# Fitting a minibinder around a tryptophan on a Chloroflexota protein

A tryptophan on a target helix is the landmark of this site, with a methionine nearby and lysines and an arginine around the edges. The target is a polymerase/histidinol phosphatase N-terminal domain-containing protein from Chloroflexota, possibly just one domain of it.

Target sequence: MYIDLHTHSIASDDSKASVEGFAKWTNMLRARGFRIDGFVLTEHRQFDLSIDYSELSEKYDILILKGAELDTDCGHFLVYGINEKICDLIDLEDININAEYLIETCIEHSAIAIPAHPGRKGIGLFENLSKHPNILNKISAIEGLNHSNRLDEQIKTTNFIKKHKYPSIGGSDSHIVSTIGKCMTHFDDLITTEKDLVQALKSNRYAAVQIENTTSQKP

Starting minibinder, 91 residues: QKMPKEKFEKKLKKLAKKGNAELAEDLEDYYDSGDIEKLKKILRKYKNNPKVKEMKDIMGGEDEDGYDDAAEQLHNNPDAFEMFLDFLAQQ

This is the structural model for those sequences.
Amino acid sequence: MYIDLHTHSIASDDSKASVEGFAKWTNMLRARGFRIDGFVLTEHRQFDLSIDYSELSEKYDILILKGAELDTDCGHFLVYGINEKICDLIDLEDININAEYLIETCIEHSAIAIPAHPGRKGIGLFENLSKHPNILNKISAIEGLNHSNRLDEQIKTTNFIKKHKYPSIGGSDSHIVSTIGKCMTHFDDLITTEKDLVQALKSNRYAAVQIENTTSQKP
Amino acid sequence: QKMPKEKFEKKLKKLAKKGNAELAEDLEDYYDSGDIEKLKKILRKYKNNPKVKEMKDIMGGEDEDGYDDAAEQLHNNPDAFEMFLDFLAQQ
């Protein structure tokens, strides 16, 4: 399955993209021979337990899952499998969440936290490592491919993965409709729920991909 | 990077054959100039074309700011512009 793990809709105040706009655009990408099976809405510093995208998912034949992008003392983290217990234990609106506590809390409550765009200035993992000497032993994957990364940020990330051998996810970091699916994660496993996604992310049977590498072999 | 001219001309010819000759001419003028203001004007001029309206609403939303937002996406993303041309040529 091909899933964009990092997107922002108009629920994030810095995005212009509606969720239906994303769904329509992914159908247009498929009509052109690209593979995209779903996307995850990783909204900034929030998670709405009550929102249900199943009607849009059925209408456009696209998997729509929920996650978050949270602000920590070690850069931004993508969180998958957020539930009521995590919302009780973590102040999602806090701009300075303790990153190690976030990782441990997610592990304890059937979720996973992954460093977003780790090579990015200020908000990436790499510039914060000296303040967090144990964090590399606690993370299980990183965002190795992000469409919004500058070239130098992506090179740092590629070199880090070569050295440390972390599993790598891909996402677009879309804030506009037309960039969804540009970078994705290819999973060997079938994913239909946030729980399935968390299990797949713990299994390491995935790779970051660019959309250009997902074209069908059809003439 | 800009869509190659030969590819653009092929898609434009297909659009013109579908009864959209004026729209095709305006899009050629935009392509040749690279002037985003021309693309913003095109989206507004053809707002009653169902496919233009649908693409603008998908990319920019249904409000008045949506024309400029859609034009910016089309201008800055050659793959999105190609998808737009193909979508316009569908009947």

All structures and outcomes here were computed from models of the interface, and none was measured. Each trial mutated the current lead, initially the starting design, and was compared with it.

## The Trp25 and Met28 patch

Trial 1 was Gln73Met + Met83Tyr. Binder Gln73 had touched target Ile176 and hydrogen-bonded to Ser178, while binder Met83 lay against target Trp25, Met28, Leu29 and Arg32. Predicted affinity worsened sharply, and no reliable pose emerged. Lost hydrogen bonds or a stiff ring replacing a flexible chain could each have been responsible.

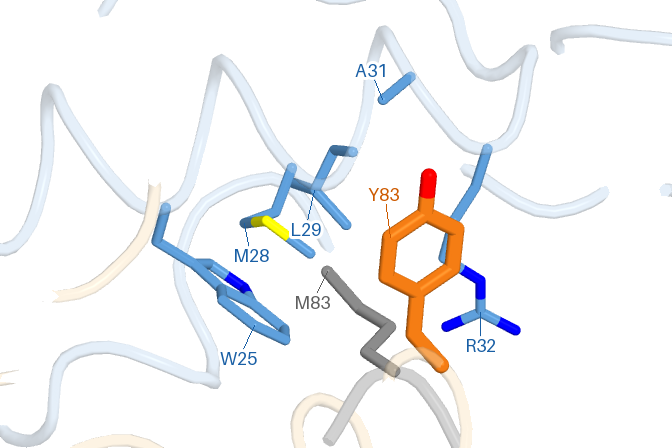
Met83Tyr near target Trp25, Met28, Leu29 and Arg32, with the old side chain gray, the new one orange and target residues blue. These views use one predicted model apiece and draw its polar contacts as dashes; the discussion ignores those that don't recur across predictions.

Trial 2, Met55Ser + Asp79Thr, replaced the binder's contact with target Met28 at position 55 and its salt bridge to Lys182 at 79. The computed effect was very unfavorable for binding, leaving the pose uncertain. A greasy contact and a charge pair disappeared together, so neither could be blamed alone.

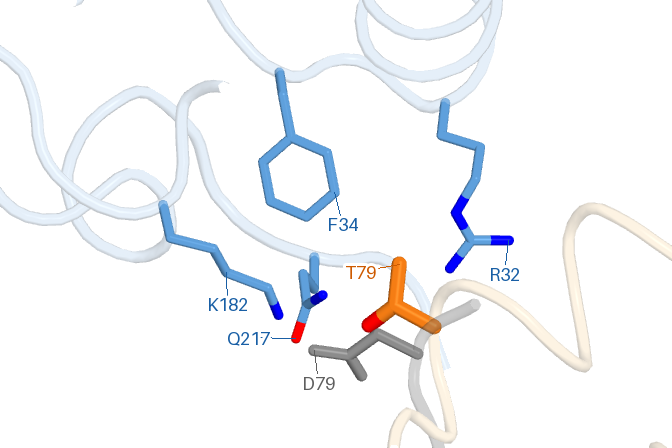
Asp79Thr near target Arg32, Phe34 and Lys182.

Trial 3 was Ile58Ala, at a binder helix 4 residue resting on target Lys24. The modelled interaction was greatly weakened, with no dependable placement. Alanine was probably too short to cover the hydrocarbon stem of that lysine.

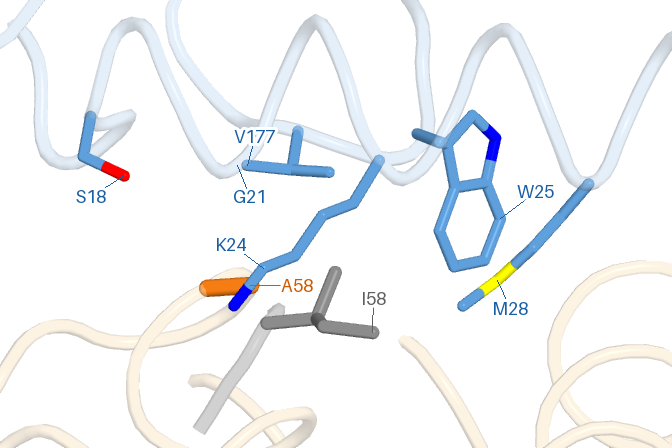
Ile58Ala near target Gly21, Lys24, Trp25 and Met28.

## The charged rim

Trial 4 combined Asp69Arg + Asn77Lys + Glu82Asp. Binder Asp69 and Glu82 had formed salt bridges with target Lys16 and Arg32, respectively, and Asn77 had hydrogen-bonded to the Ser178 backbone. Affinity was expected to stay about the same, and the lead was kept. Arg69 faced the like-charged Lys16 and Lys77 only grazed the target, but Asp82 retained the salt bridge and added a backbone hydrogen bond to Arg32. Binder Ile58 also reached Gly21, so gains may have offset losses.

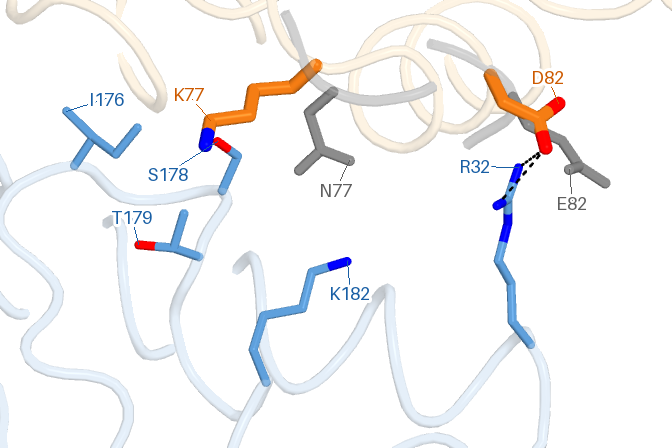
Glu82Asp and Asn77Lys near target Arg32, Ile176, Ser178, Thr179 and Lys182.

Trial 5, Asp69Ser + Ala80Glu + Glu82Leu, altered those same salt-bridging residues and binder Ala80, which sat on target Trp25. Predicted affinity fell steeply, and the model found no convincing complex. Since position 69 had tolerated charge reversal, a glutamate crowding Trp25 or the lost acid beside Arg32 seemed likelier causes.

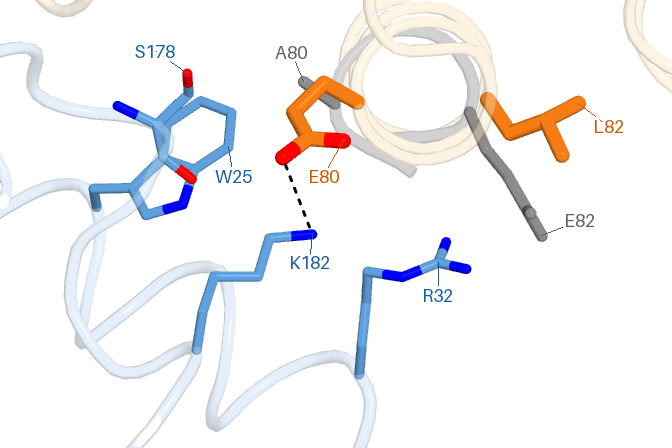
Ala80Glu and Glu82Leu near target Trp25, Arg32, Ser178 and Lys182.

Trial 6 was Ile58Tyr + Glu82Thr + Asp86Glu. Binder Ile58 had touched target Lys24, and both acids had paired with Arg32. The modelled effect on binding was strongly unfavorable, without a trustworthy pose. Tyrosine may have been too bulky, though the charge pairing at Arg32 was also disturbed.

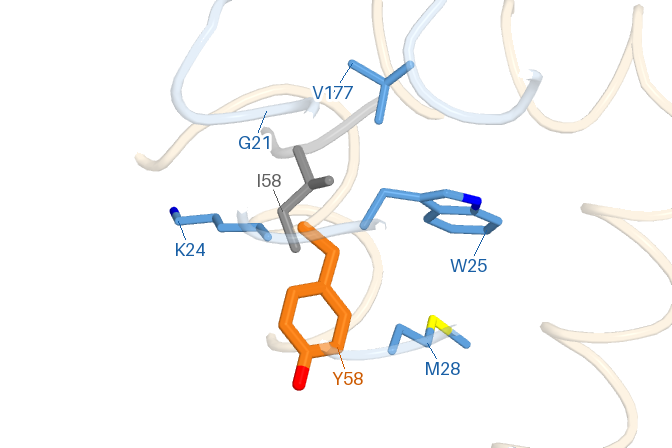
Ile58Tyr near target Gly21, Lys24, Trp25, Met28 and Val177.

## Helix 4 and the binder's loops

Trial 7, Ile58Leu, swapped the binder residue on target Lys24 for its isomer. The predicted interaction was weakened. Leu58 touched Gly21, Trp25 and Val177 but left Lys24, suggesting that branching close to the backbone suited this spot better.

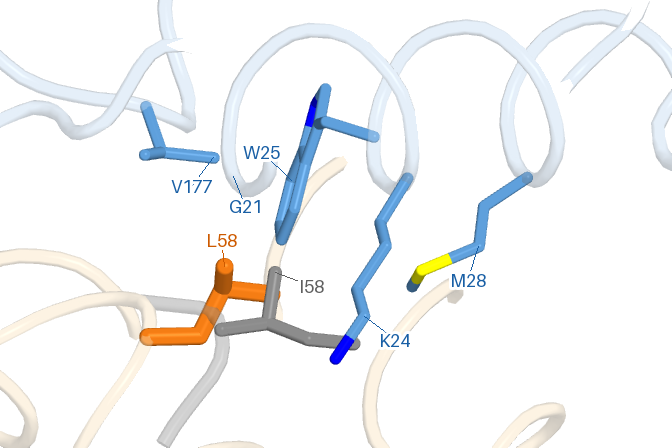
Ile58Leu near target Gly21, Lys24, Trp25, Met28 and Val177.

Trial 8 was Met3Leu, in a binder loop with no stable target contact. Affinity was predicted to stay put, and the mutation was not kept. Leucine made no lasting contact either.

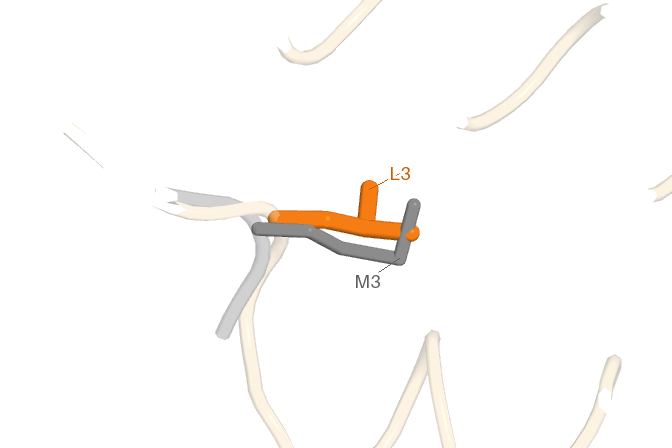
Met3Leu, with no target residue close enough to draw.

Trial 9 paired Asn48Lys + Met59Leu. Binder Asn48 had no persistent target contact, whereas Met59 leaned on target Trp25. Computed affinity improved, and this became the current lead. Leu59 held Trp25 and also reached Val177 and Ser178, while Lys48 stayed out of contact. Leucine bridging two target helices was the plausible explanation, although it was not tested alone.

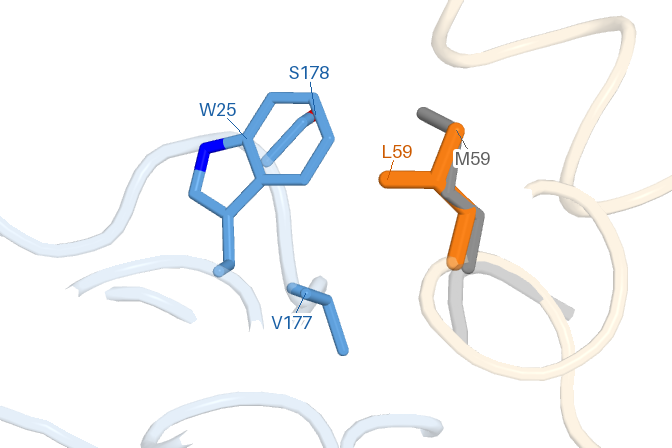
Met59Leu near target Trp25, Val177 and Ser178.

Trial 10 was Leu59Gly + Gln73Ile + Asp86Ala. Binder Leu59 had made that bridge, Gln73 had hydrogen-bonded to target Ser178, and Asp86 had paired with Arg32. The predicted effect was highly unfavorable, and docking became unreliable. None of the replacements could reproduce those interactions, and glycine may also have loosened helix 4.

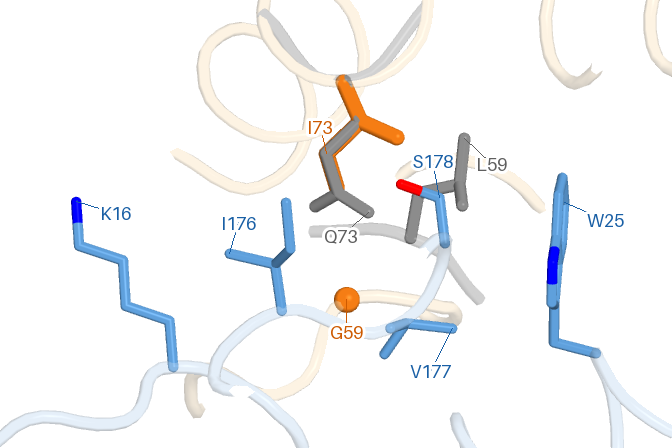
Gln73Ile and Leu59Gly, laid onto the earlier design's pose, near target Lys16, Trp25, Ile176, Val177 and Ser178.

## Helix 6 and the loop before it

Trial 11, Met83Tyr + Phe87Met, changed two binder residues on target Met28, with Met83 also touching Trp25, Leu29 and Arg32. The modelled interaction was much weakened. Tyr83 lost Leu29 and Met87 only brushed Met28, although binder Asn77 regained its hydrogen bond to the Ser178 backbone. The original pair apparently fitted this hydrophobic surface more closely.

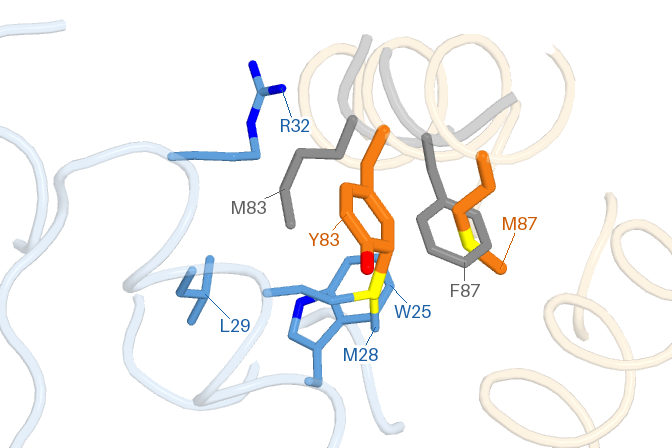
Met83Tyr and Phe87Met near target Trp25, Met28, Leu29 and Arg32.

Trial 12 was Leu59Met + Asp79Asn + Met83Trp. Binder Leu59 and Met83 had both touched target Trp25, and Asp79 had paired with Lys182 while lying near the like-charged Glu212. Affinity was expected to drop a long way, and no credible pose remained. Met59 had been compatible with docking earlier, which pointed to the large ring at 83 or the lost charge at 79.

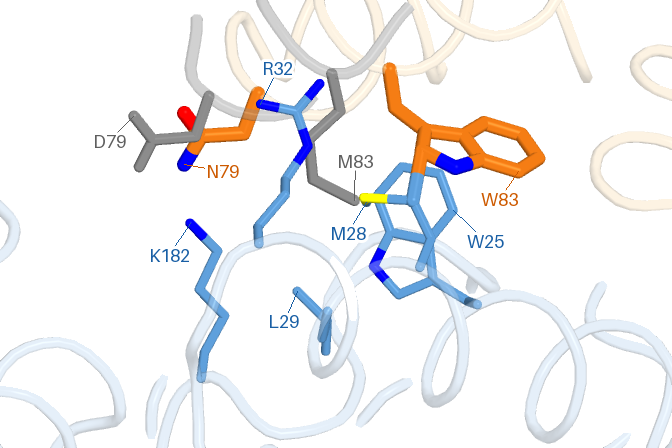
Met83Trp and Asp79Asn near target Trp25, Met28, Leu29, Arg32 and Lys182.

Trial 13, Asn77Glu, changed a binder loop residue that only skimmed target Ser178 and Lys182 in the current lead. Predicted affinity improved, and the mutation was carried forward. Glu77 settled against Thr179 and formed a salt bridge with Lys182, probably helped by its extra length and negative charge.

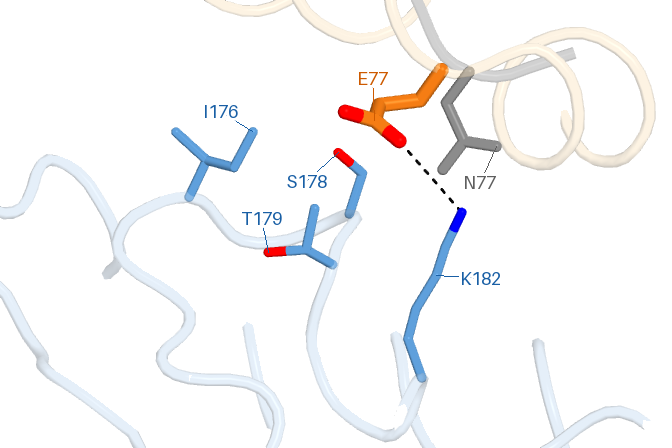
Asn77Glu near target Ile176, Ser178, Thr179 and Lys182.

## Between Lys24 and Ser178

Trial 14 combined Ile58Thr + Gln73Met + Asp86Asn, at binder residues contacting target Lys24, Ile176 and Ser178, and Arg32, respectively. The computed effect on binding was severely unfavorable, with no well-defined pose. Methionine could not replace glutamine's hydrogen bonds and asparagine could not form a salt bridge, while threonine's share was unclear.

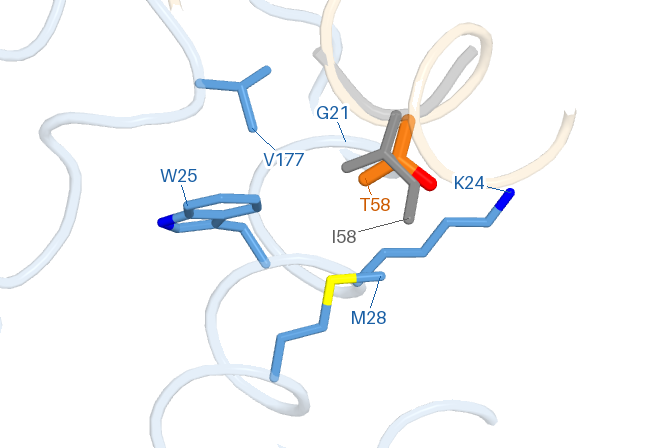
Ile58Thr near target Gly21, Lys24, Trp25, Met28 and Val177.

Trial 15 was Ala80Gln, at the small binder residue against target Trp25. The predicted interaction was drastically weakened, and the binder could not be placed with confidence. Along with the earlier glutamate variant, this suggested little room beside the tryptophan for a long polar side chain.

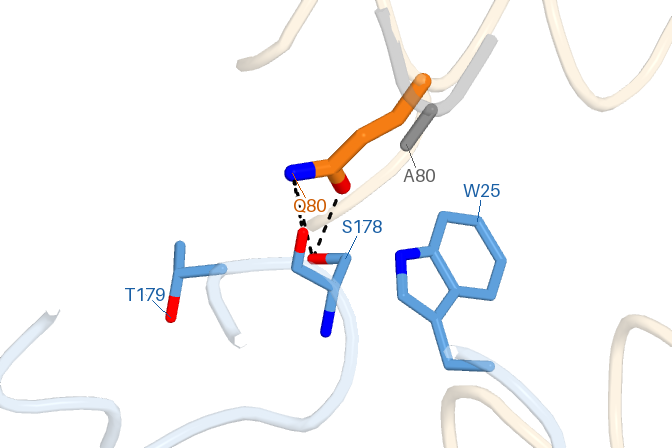
Ala80Gln near target Trp25, Ser178 and Thr179.

Trial 16 was Glu54Phe + Ile58Thr + Gln73Glu. Binder Glu54 had lacked a consistent contact, Ile58 had rested on target Lys24, and Gln73 had touched Ile176 and hydrogen-bonded to Ser178. Affinity was predicted to increase, making this the current lead.

Phe54 covered target Lys24 and Met28, and Thr58, branched like isoleucine, touched Gly21 and Lys24. Glu73 kept the Ser178 hydrogen bonds and added one to the Val177 backbone, a good match for a carboxylate if backbone NH groups were the donors. No single mutation could be credited.

Elsewhere, binder Glu72 gained a salt bridge to target Lys16, and Glu77 traded its Lys182 bridge for contact with Ile176. Binder Leu59 lost its packing on Ser178, as did Glu82 on Arg32. The result also suggested that Thr58 alone had not caused the drop in trial 14.

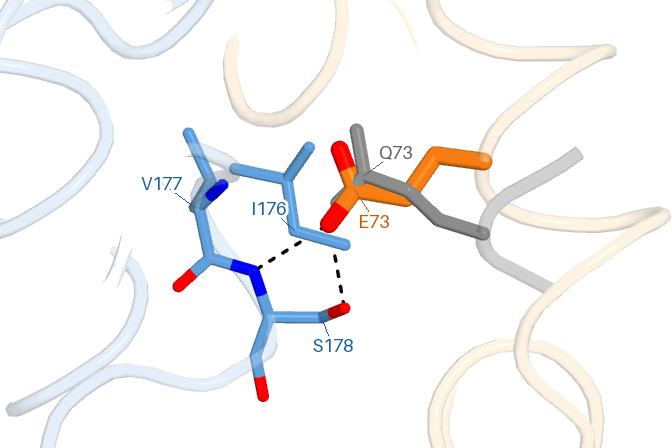
Gln73Glu near target Ile176, Val177 and Ser178.

Trial 17, Thr58Asn + Leu59Val, changed the binder residues on target Gly21 and Lys24, and on Trp25 and Val177, respectively. Modelled affinity worsened greatly, and the pose was unresolved. Asparagine lacked threonine's methyl group and valine had less reach than leucine, so either might have left a gap.

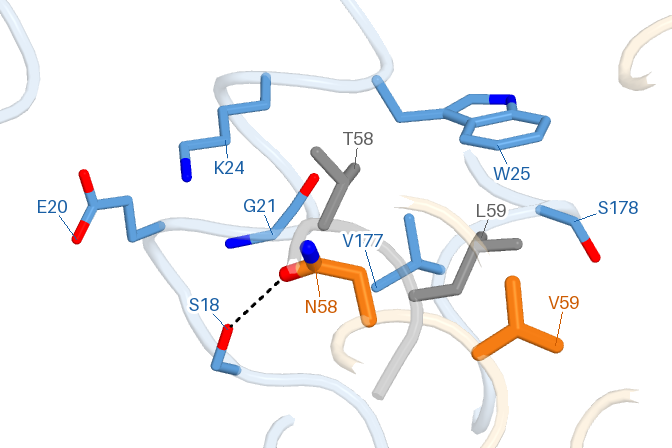
Thr58Asn and Leu59Val near target Gly21, Lys24, Trp25, Val177 and Ser178.

Trial 18 was Leu59Tyr, again at the binder residue between target Trp25 and Val177. The predicted effect was very unfavorable for binding, with no secure placement. A rigid, polar-tipped ring probably could not fit a space that had accepted methionine and leucine.

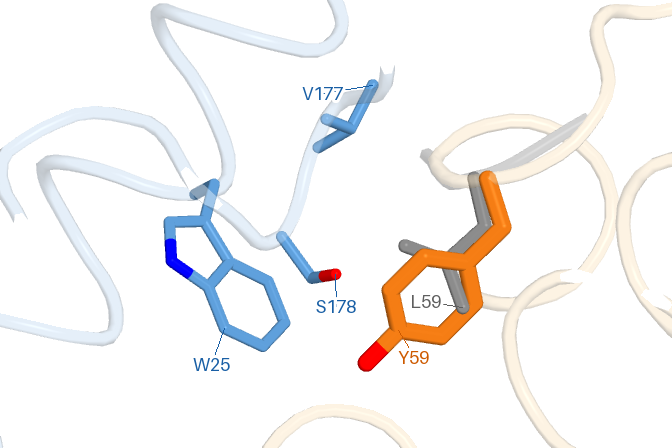
Leu59Tyr near target Trp25, Val177 and Ser178.

## The whole interface

The best design came from trial 16 and carried Asn48Lys + Glu54Phe + Ile58Thr + Met59Leu + Gln73Glu + Asn77Glu. Its predicted binding was far better than the start's, with a confidently modelled interface.

Final sequence: QKMPKEKFEKKLKKLAKKGNAELAEDLEDYYDSGDIEKLKKILRKYKKNPKVKFMKDTLGGEDEDGYDDAAEELHNEPDAFEMFLDFLAQQ

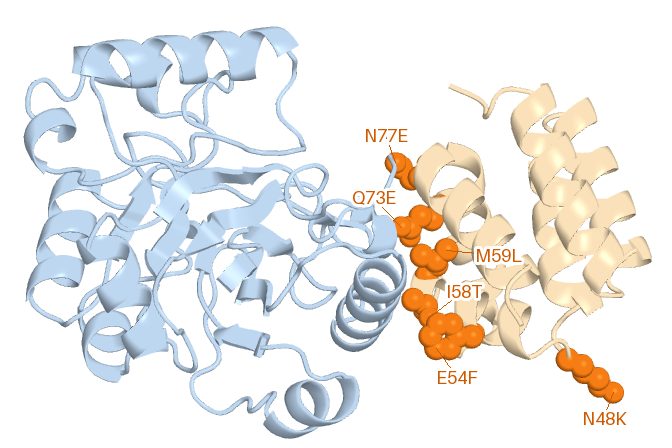
The final complex, with the target pale blue, the binder pale orange and side chains that differ from the start as orange spheres.

The predictions favored a close hydrophobic fit over target Trp25 and Met28: leucine at binder position 59, alanine at 80, methionines at 55 and 83, and phenylalanines at 54 and 87. Position 58 did best with isoleucine or threonine against Lys24. Around that core, they favored a hydrogen-bond acceptor at 73 for target Val177 and Ser178, glutamate at 77, and acids at 79 and 86 facing Lys182 and Arg32. Acids at 69 and 72 paired with Lys16, though 69 appeared more forgiving.

The clearest things to avoid, each tested alone, were alanine or leucine at 58, tyrosine at 59 and glutamine at 80. Aromatics at 83, hydrophobic residues at 73, and loss of the acids at 79, 82 or 86 also accompanied much weaker predicted binding, but only in combination with other mutations.